# Editing a minibinder against a bacterial four helix bundle protein

A tyrosine on the target, a bacterial four helix bundle protein, offers its ring to two helices of a 94-residue minibinder at once. Around it lies a mostly helical surface of mixed nonpolar and polar side chains.

Target sequence: MARDYTKIKAWQLADELALLVYKATKEFPKSEIWGLTSQMRRAAVSVPANIVEGSARRNSREYLQFLYIAMSSLAELSYYIKFTNELGYLDTNRYEELWGKIQEGLRTLQGLISYIEKSGV

Starting binder sequence: MEEEELREYLKKAVDEGYLKAEITYGGKTFEVIIDAREYGGQPEARPWIAAEIIRQAFKYMVSEGDFDPRKFDLEEFLKVVEEALKKVKVKAKN

Co-folded model of the target and the binder:
């Protein structure tokens, strides 16, 4: 029996972050279509996707495995955001918006992971 | 390490098949071995190497059993990744 992932705060924030990444990367140079644009979008979508996949598992250890993948994807995305900011692909306001959403998403994902580890749910 | 020096190391690593990086985080040192053939010798491989370092570091942290998600500090972790990128070495086997 699957959980309703739309009620999971970590998923909600990860989904919002993914949409922001798609919007930000629309303006990247066309030369990045198969490079940073593609990879950033893949990493961004991987975060909510793994939360959804994990939430469908009955086994808490499987759920946690997917959440660790989500956390890893979030860290990877964060590197790309810093890197593309250094390249000048992001203006300051866009960078700060993305970074703020990353931090909020990370805190919520950490809370979810800790809750599952503690409760065994 | 200068960007041009990193490019030269990566090109050699593709020819020889792997790179080695060391990461120290949370008081532990991990060795990460990257199969550079997966990246095809891309001229701008720095973000791809960083991504692979991050993925393998998480795998090691989780598998070691002392990973505490509440203690994970993203900014500190990314600084460690950037330092590891400066120390990336080609591991030659001739």
């Amino acid at each position: 029996m699957a959980r309703d992932y739309t009620k999971i705060k970590a998923w909600q924030l990860a989904d919002e972050l993914a949409l922001l990444v798609y919007k930000a990367t629309k303006e990247f140079p066309k030369s990045e279509i198969w490079g940073l644009t593609s990879q950033m979008r893949r990493a961004a979508v991987s975060v909510p996707a793994n939360i959804v996949e994990g939430s469908a598992r009955r086994n808490s250890r499987e759920y946690l495995q997917f959440l660790y993948i989500a956390m890893s994807s979030l860290a990877e995305l964060s590197y790309y955001i810093k890197f593309t900011n250094e390249l000048g692909y992001l203006d300051t306001n866009r960078y700060e918006e993305l970074w703020g959403k990353i931090q909020e998403g990370l805190r919520t994902l950490q809370g979810l992971i800790s809750y599952i580890e503690k409760s065994g749910v | 390490m200068e960007e041009e020096e990193l490019r030269e190391y990566l090109k050699k690593a593709v020819d020889e098949g792997y790179l080695k990086a060391e990461i120290t985080y949370g008081g532990k040192t991990f060795e990460v071995i990257i199969d550079a053939r997966e990246y095809g010798g891309q001229p701008e491989a720095r973000p791809w190497i960083a991504a692979e370092i991050i993925r393998q570091a998480f795998k090691y942290m989780v598998s070691e059993g002392d990973f505490d998600p509440r203690k994970f500090d993203l900014e500190e972790f990314l600084k460690v990744v950037e330092e590891a990128l400066k120390k990336v070495k080609v591991k030659a086997k001739n």

That tyrosine is Y79. Binder helices 2 and 3 meet it, while the loop between them reaches target Y68, M71 and Q110. All structures and changes in binding here come from computation, not experiment. Each step edits the best design so far, called the reference, which is initially the starting binder.

Step 1. P47M/I54F is predicted to weaken binding greatly. In binder helix 2, M47 keeps the proline's contacts with target L36, Y80 and F83 and adds Y79. F54 stays against target A75 and Y79 but leaves E76, and binder F58 loses target A75. The new ring may crowd this patch, though this step cannot separate the edits.

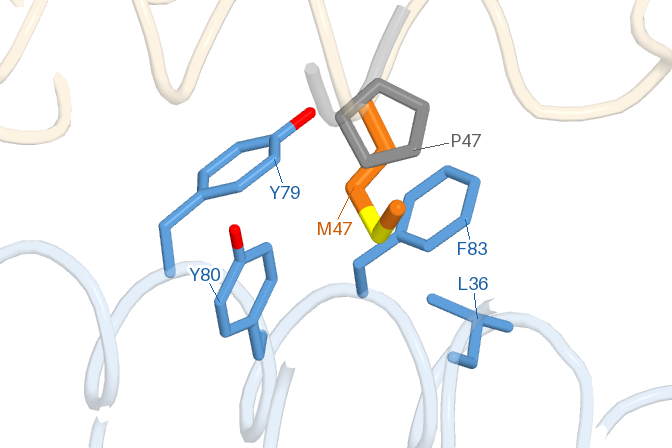
P47M beside target L36, Y79, Y80 and F83, with the old side chain gray, the new one orange and target residues blue. Each close-up shows one of several predicted models, with close polar atoms joined by dashes; the discussion ignores those that don't recur across predictions.

Step 2. F72I leaves predicted binding about the same. This binder loop residue loses target L106 but still touches M71 and keeps its backbone hydrogen bond to Q110, which needs no particular side chain. As with any tie, the edit is not carried forward.

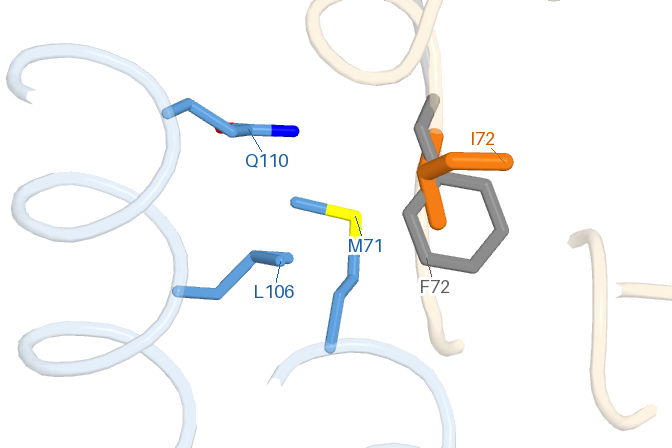
F72I with target M71, L106 and Q110.

Step 3. The calculation is indifferent to W48R/R70K. In helix 2, the tryptophan lies against target G35, L36, Q39 and Y80, whereas arginine only grazes the last two. In the loop, K70 touches target S114 without the former hydrogen bond. Neither the ring's packing nor that bond seems essential.

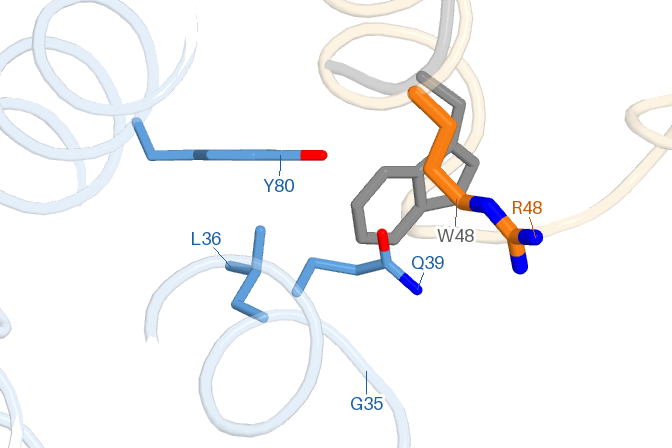
W48R with target G35, L36, Q39 and Y80.

Step 4. W48K/F58H is predicted to impair binding. Binder K48 retains only target Q39. Further along helix 2, H58 keeps target M71 and S72 but trades A75 for Y68. A more polar ring may suit this largely nonpolar patch less well, although the lysine could share the blame.

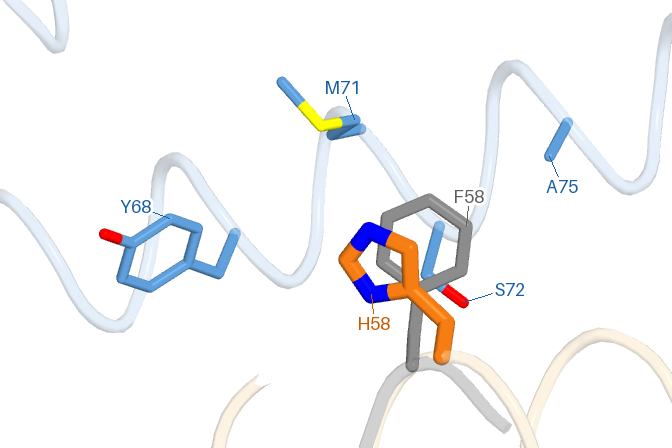
F58H with target Y68, M71, S72 and A75.

Step 5. P47M alone makes no appreciable difference to predicted binding. Methionine covers target L36, Y80 and F83, as proline does. This points to I54F, alone or in combination, as the source of the large loss in step 1.

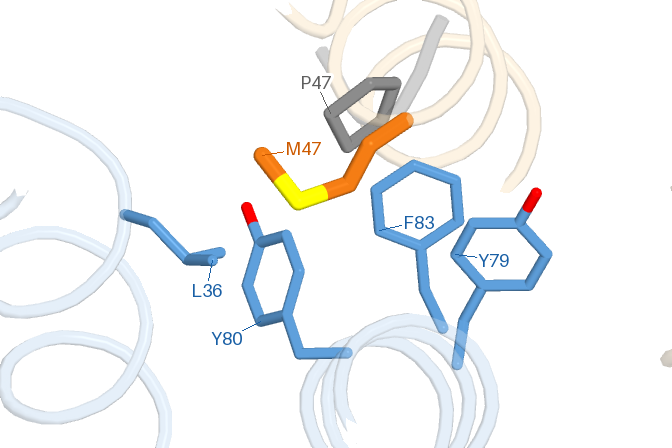
P47M with target L36, Y79, Y80 and F83.

Step 6. A51V is neither favored nor disfavored by the calculation. Like alanine, valine at this helix 2 position rests on target E76 and Y80. There appears to be room for extra nonpolar bulk, but no reward for it.

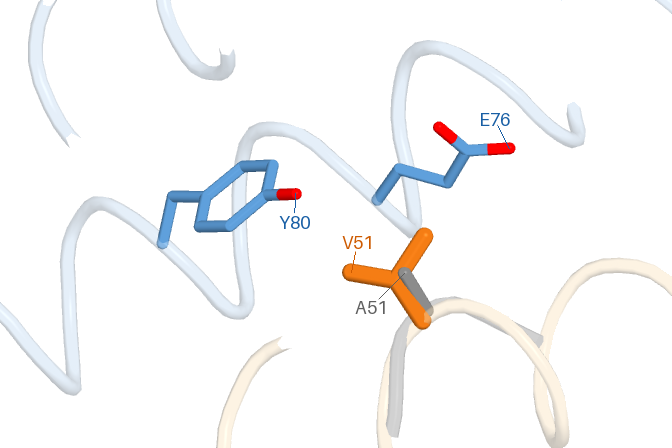
A51V with target E76 and Y80.

Step 7. With P69Y/L74F, predicted binding stays level. In the binder loop, Y69 adds contacts that include target Y68 and M71 and a hydrogen bond to E117. In helix 3, F74 adds I102 and the target's own L74. Binder R70 loses target S114, however, so gains and losses may cancel.

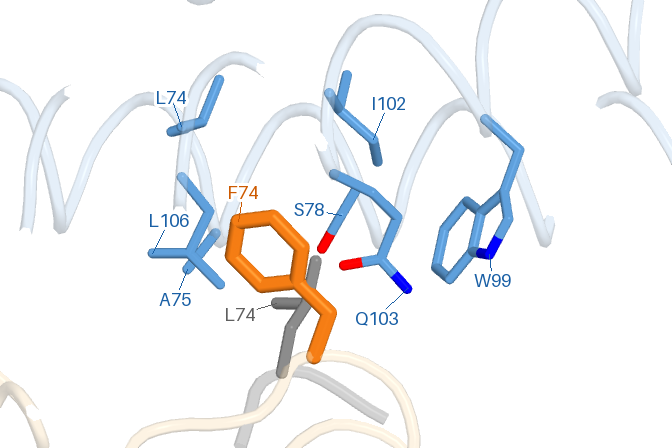
Binder edit L74F with target L74, A75, S78, W99, I102 and L106.

Step 8. L78F has little effect on predicted binding. On helix 3, the ring keeps the leucine's contacts with target S78, Y79 and W99 and also reaches K82. Target Y79 gains a hydrogen bond to binder E82 but loses binder L85, suggesting an even exchange.

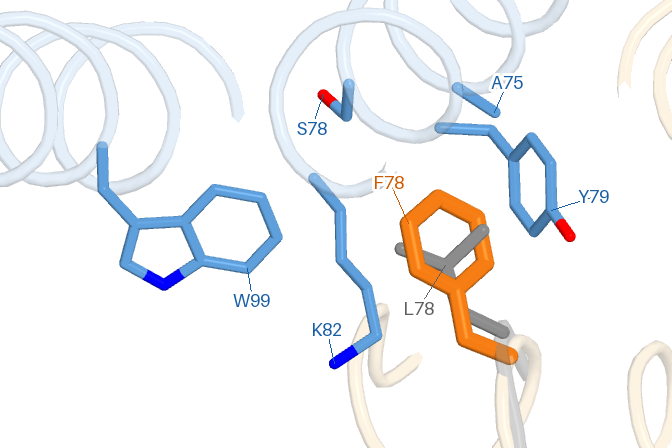
L78F with target S78, Y79, K82 and W99.

Step 9. P69L is predicted to strengthen binding. This loop position moves from target I113 onto Y68 and M71, good partners for leucine, and keeps its backbone hydrogen bond to Q110. Binder R70 exchanges its hydrogen bond to target S114 for a backbone bond to Q110 and a salt bridge with E117. Tyrosine also reaches target Y68 and M71 in step 7, so the gain may owe something to how the loop settles. This design becomes the reference.

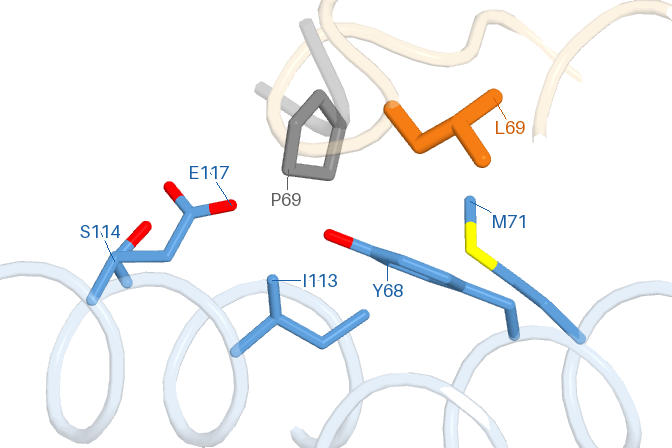
P69L with target Y68, M71, I113, S114 and E117.

Step 10. R46K/L74P ties with the new reference in the calculation. On helix 2, K46 still touches target F83 but lacks arginine's salt bridge with E86 and hydrogen bond to Y79. On helix 3, P74 gives up target A75, S78 and W99, keeping L106. The contacts do not readily explain why these losses cost so little.

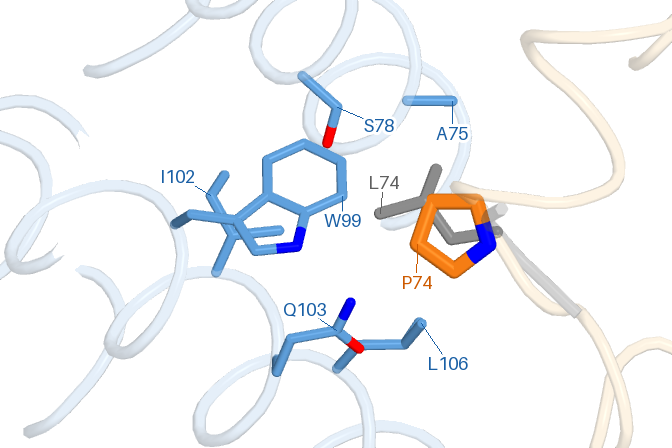
L74P with target A75, S78, W99 and L106.

Step 11. L78P leaves predicted binding essentially unchanged. Proline abandons target S78, Y79 and W99 and only brushes K82. Neighbors may compensate, as binder V81 now meets target Y79 and binder L74 meets target I102.

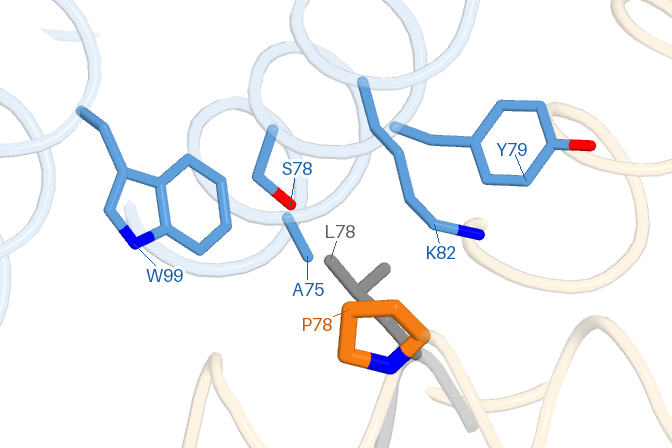
L78P with target S78, Y79, K82 and W99.

Step 12. For W48L, the calculation shows no preference. Leucine keeps target Q39 and lets go of G35, L36 and Y80. With no second edit involved, this is clearer evidence that the tryptophan's broad contact contributes little.

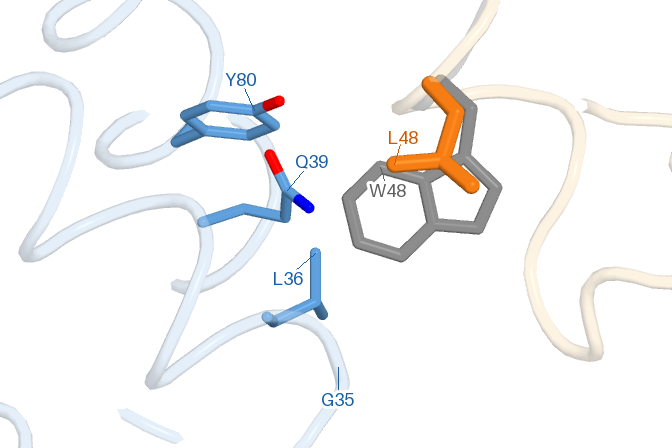
W48L with target G35, L36, Q39 and Y80.

Step 13. E44F/A51W is predicted to bind about as well as the reference. Binder E44, in a loop, hardly reaches target F83, while phenylalanine lies against L36, F83 and L87. W51 leaves target Y80, touches R42 and hydrogen bonds to E76. Binder W48 loses target G35, L36 and Q39, so the rings may simply redistribute the packing.

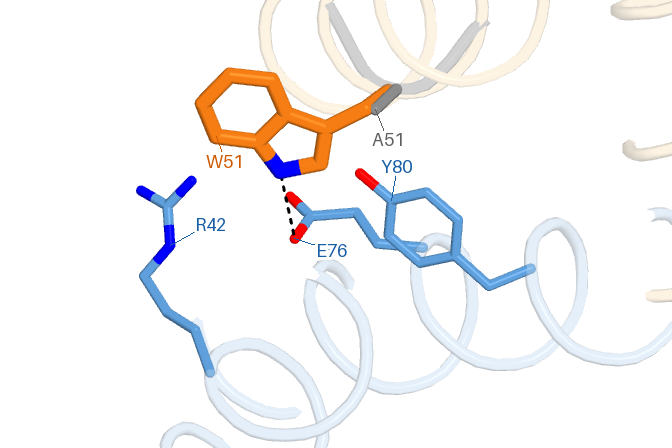
A51W with target R42, E76 and Y80.

Step 14. E82D comes out even in the calculation. On helix 3, the glutamate sits near the like charge of target E86, whereas the shorter aspartate forms a salt bridge with target K82. The pairing looks better, but water may screen these charges enough to blunt the difference.

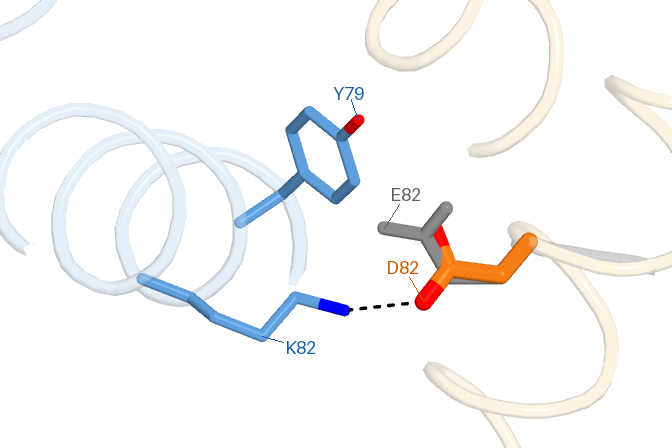
E82D with target Y79 and K82.

Step 15. E44H/A51S is predicted to improve binding. Unlike the loosely engaged glutamate, binder H44 hydrogen bonds to target E32 and rests on L36 and F83. S51 replaces alanine's packing with a hydrogen bond to target E76, and binder W48 loses its steady contacts. Modest polar side chains plausibly suit these acidic partners, though neither edit is isolated, and step 13 suggests that a bond to target E76 does not guarantee a gain. Both edits join the reference.

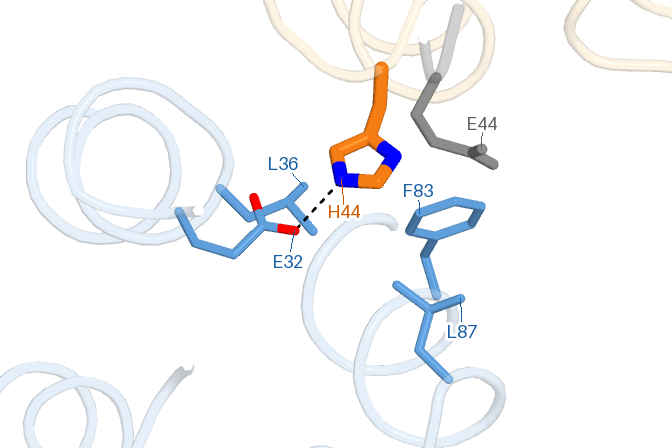
E44H with target E32, L36, F83 and L87.

Step 16. W48Q/R70K is disfavored by the calculation. Binder Q48 skims target Q39 and Y80, replacing a tryptophan that is already disengaged. K70 keeps arginine's contacts with target Q110, S114 and E117, including the salt bridge. The contacts leave this loss unexplained, and the reference stands.

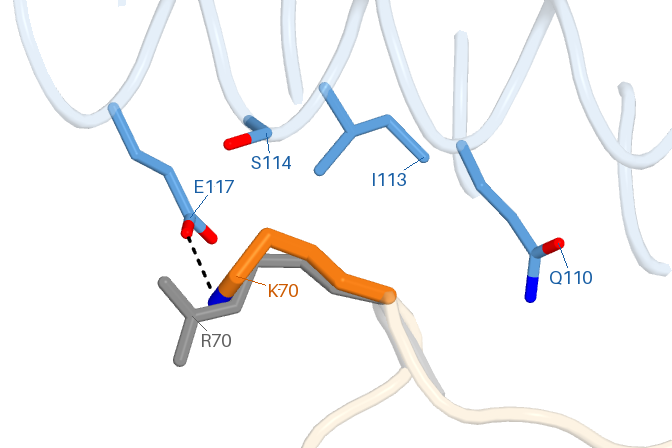
R70K with target Q110, I113, S114 and E117.

The best design overall carries E44H/A51S/P69L. It is predicted to bind better than the starting binder, and its interface is modelled with confidence.

Final binder sequence: MEEEELREYLKKAVDEGYLKAEITYGGKTFEVIIDAREYGGQPHARPWIASEIIRQAFKYMVSEGDFDLRKFDLEEFLKVVEEALKKVKVKAKN

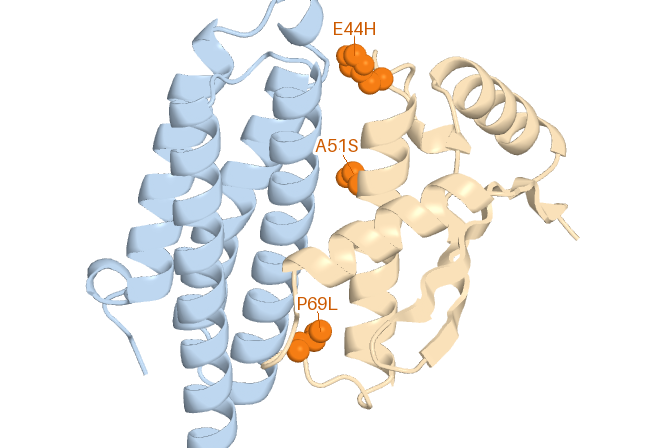
The whole final complex, with the target pale blue, the binder pale orange and side chains that differ from the start as orange spheres.

Against this target, the predictions favor a nonpolar center flanked by well-matched polar contacts. Binder I54 and F58 cover the patch around target A75 and are best kept, since paired edits that enlarge the first or make the second polar are predicted to weaken binding. In the binder loop, the favored arrangement has leucine at 69 against target Y68, arginine at 70 paired with target E117, and backbone hydrogen bonds to target Q110. At the other end, histidine at binder position 44 and serine at 51 are favored together, as hydrogen bond partners for target E32 and E76.

Binder positions 47, 72, 74, 78 and 82 tolerate the replacements tried, and 48 accepts leucine, although the predictions argue against W48Q combined with R70K. They also give no reason to add aromatic bulk merely to touch more of the target.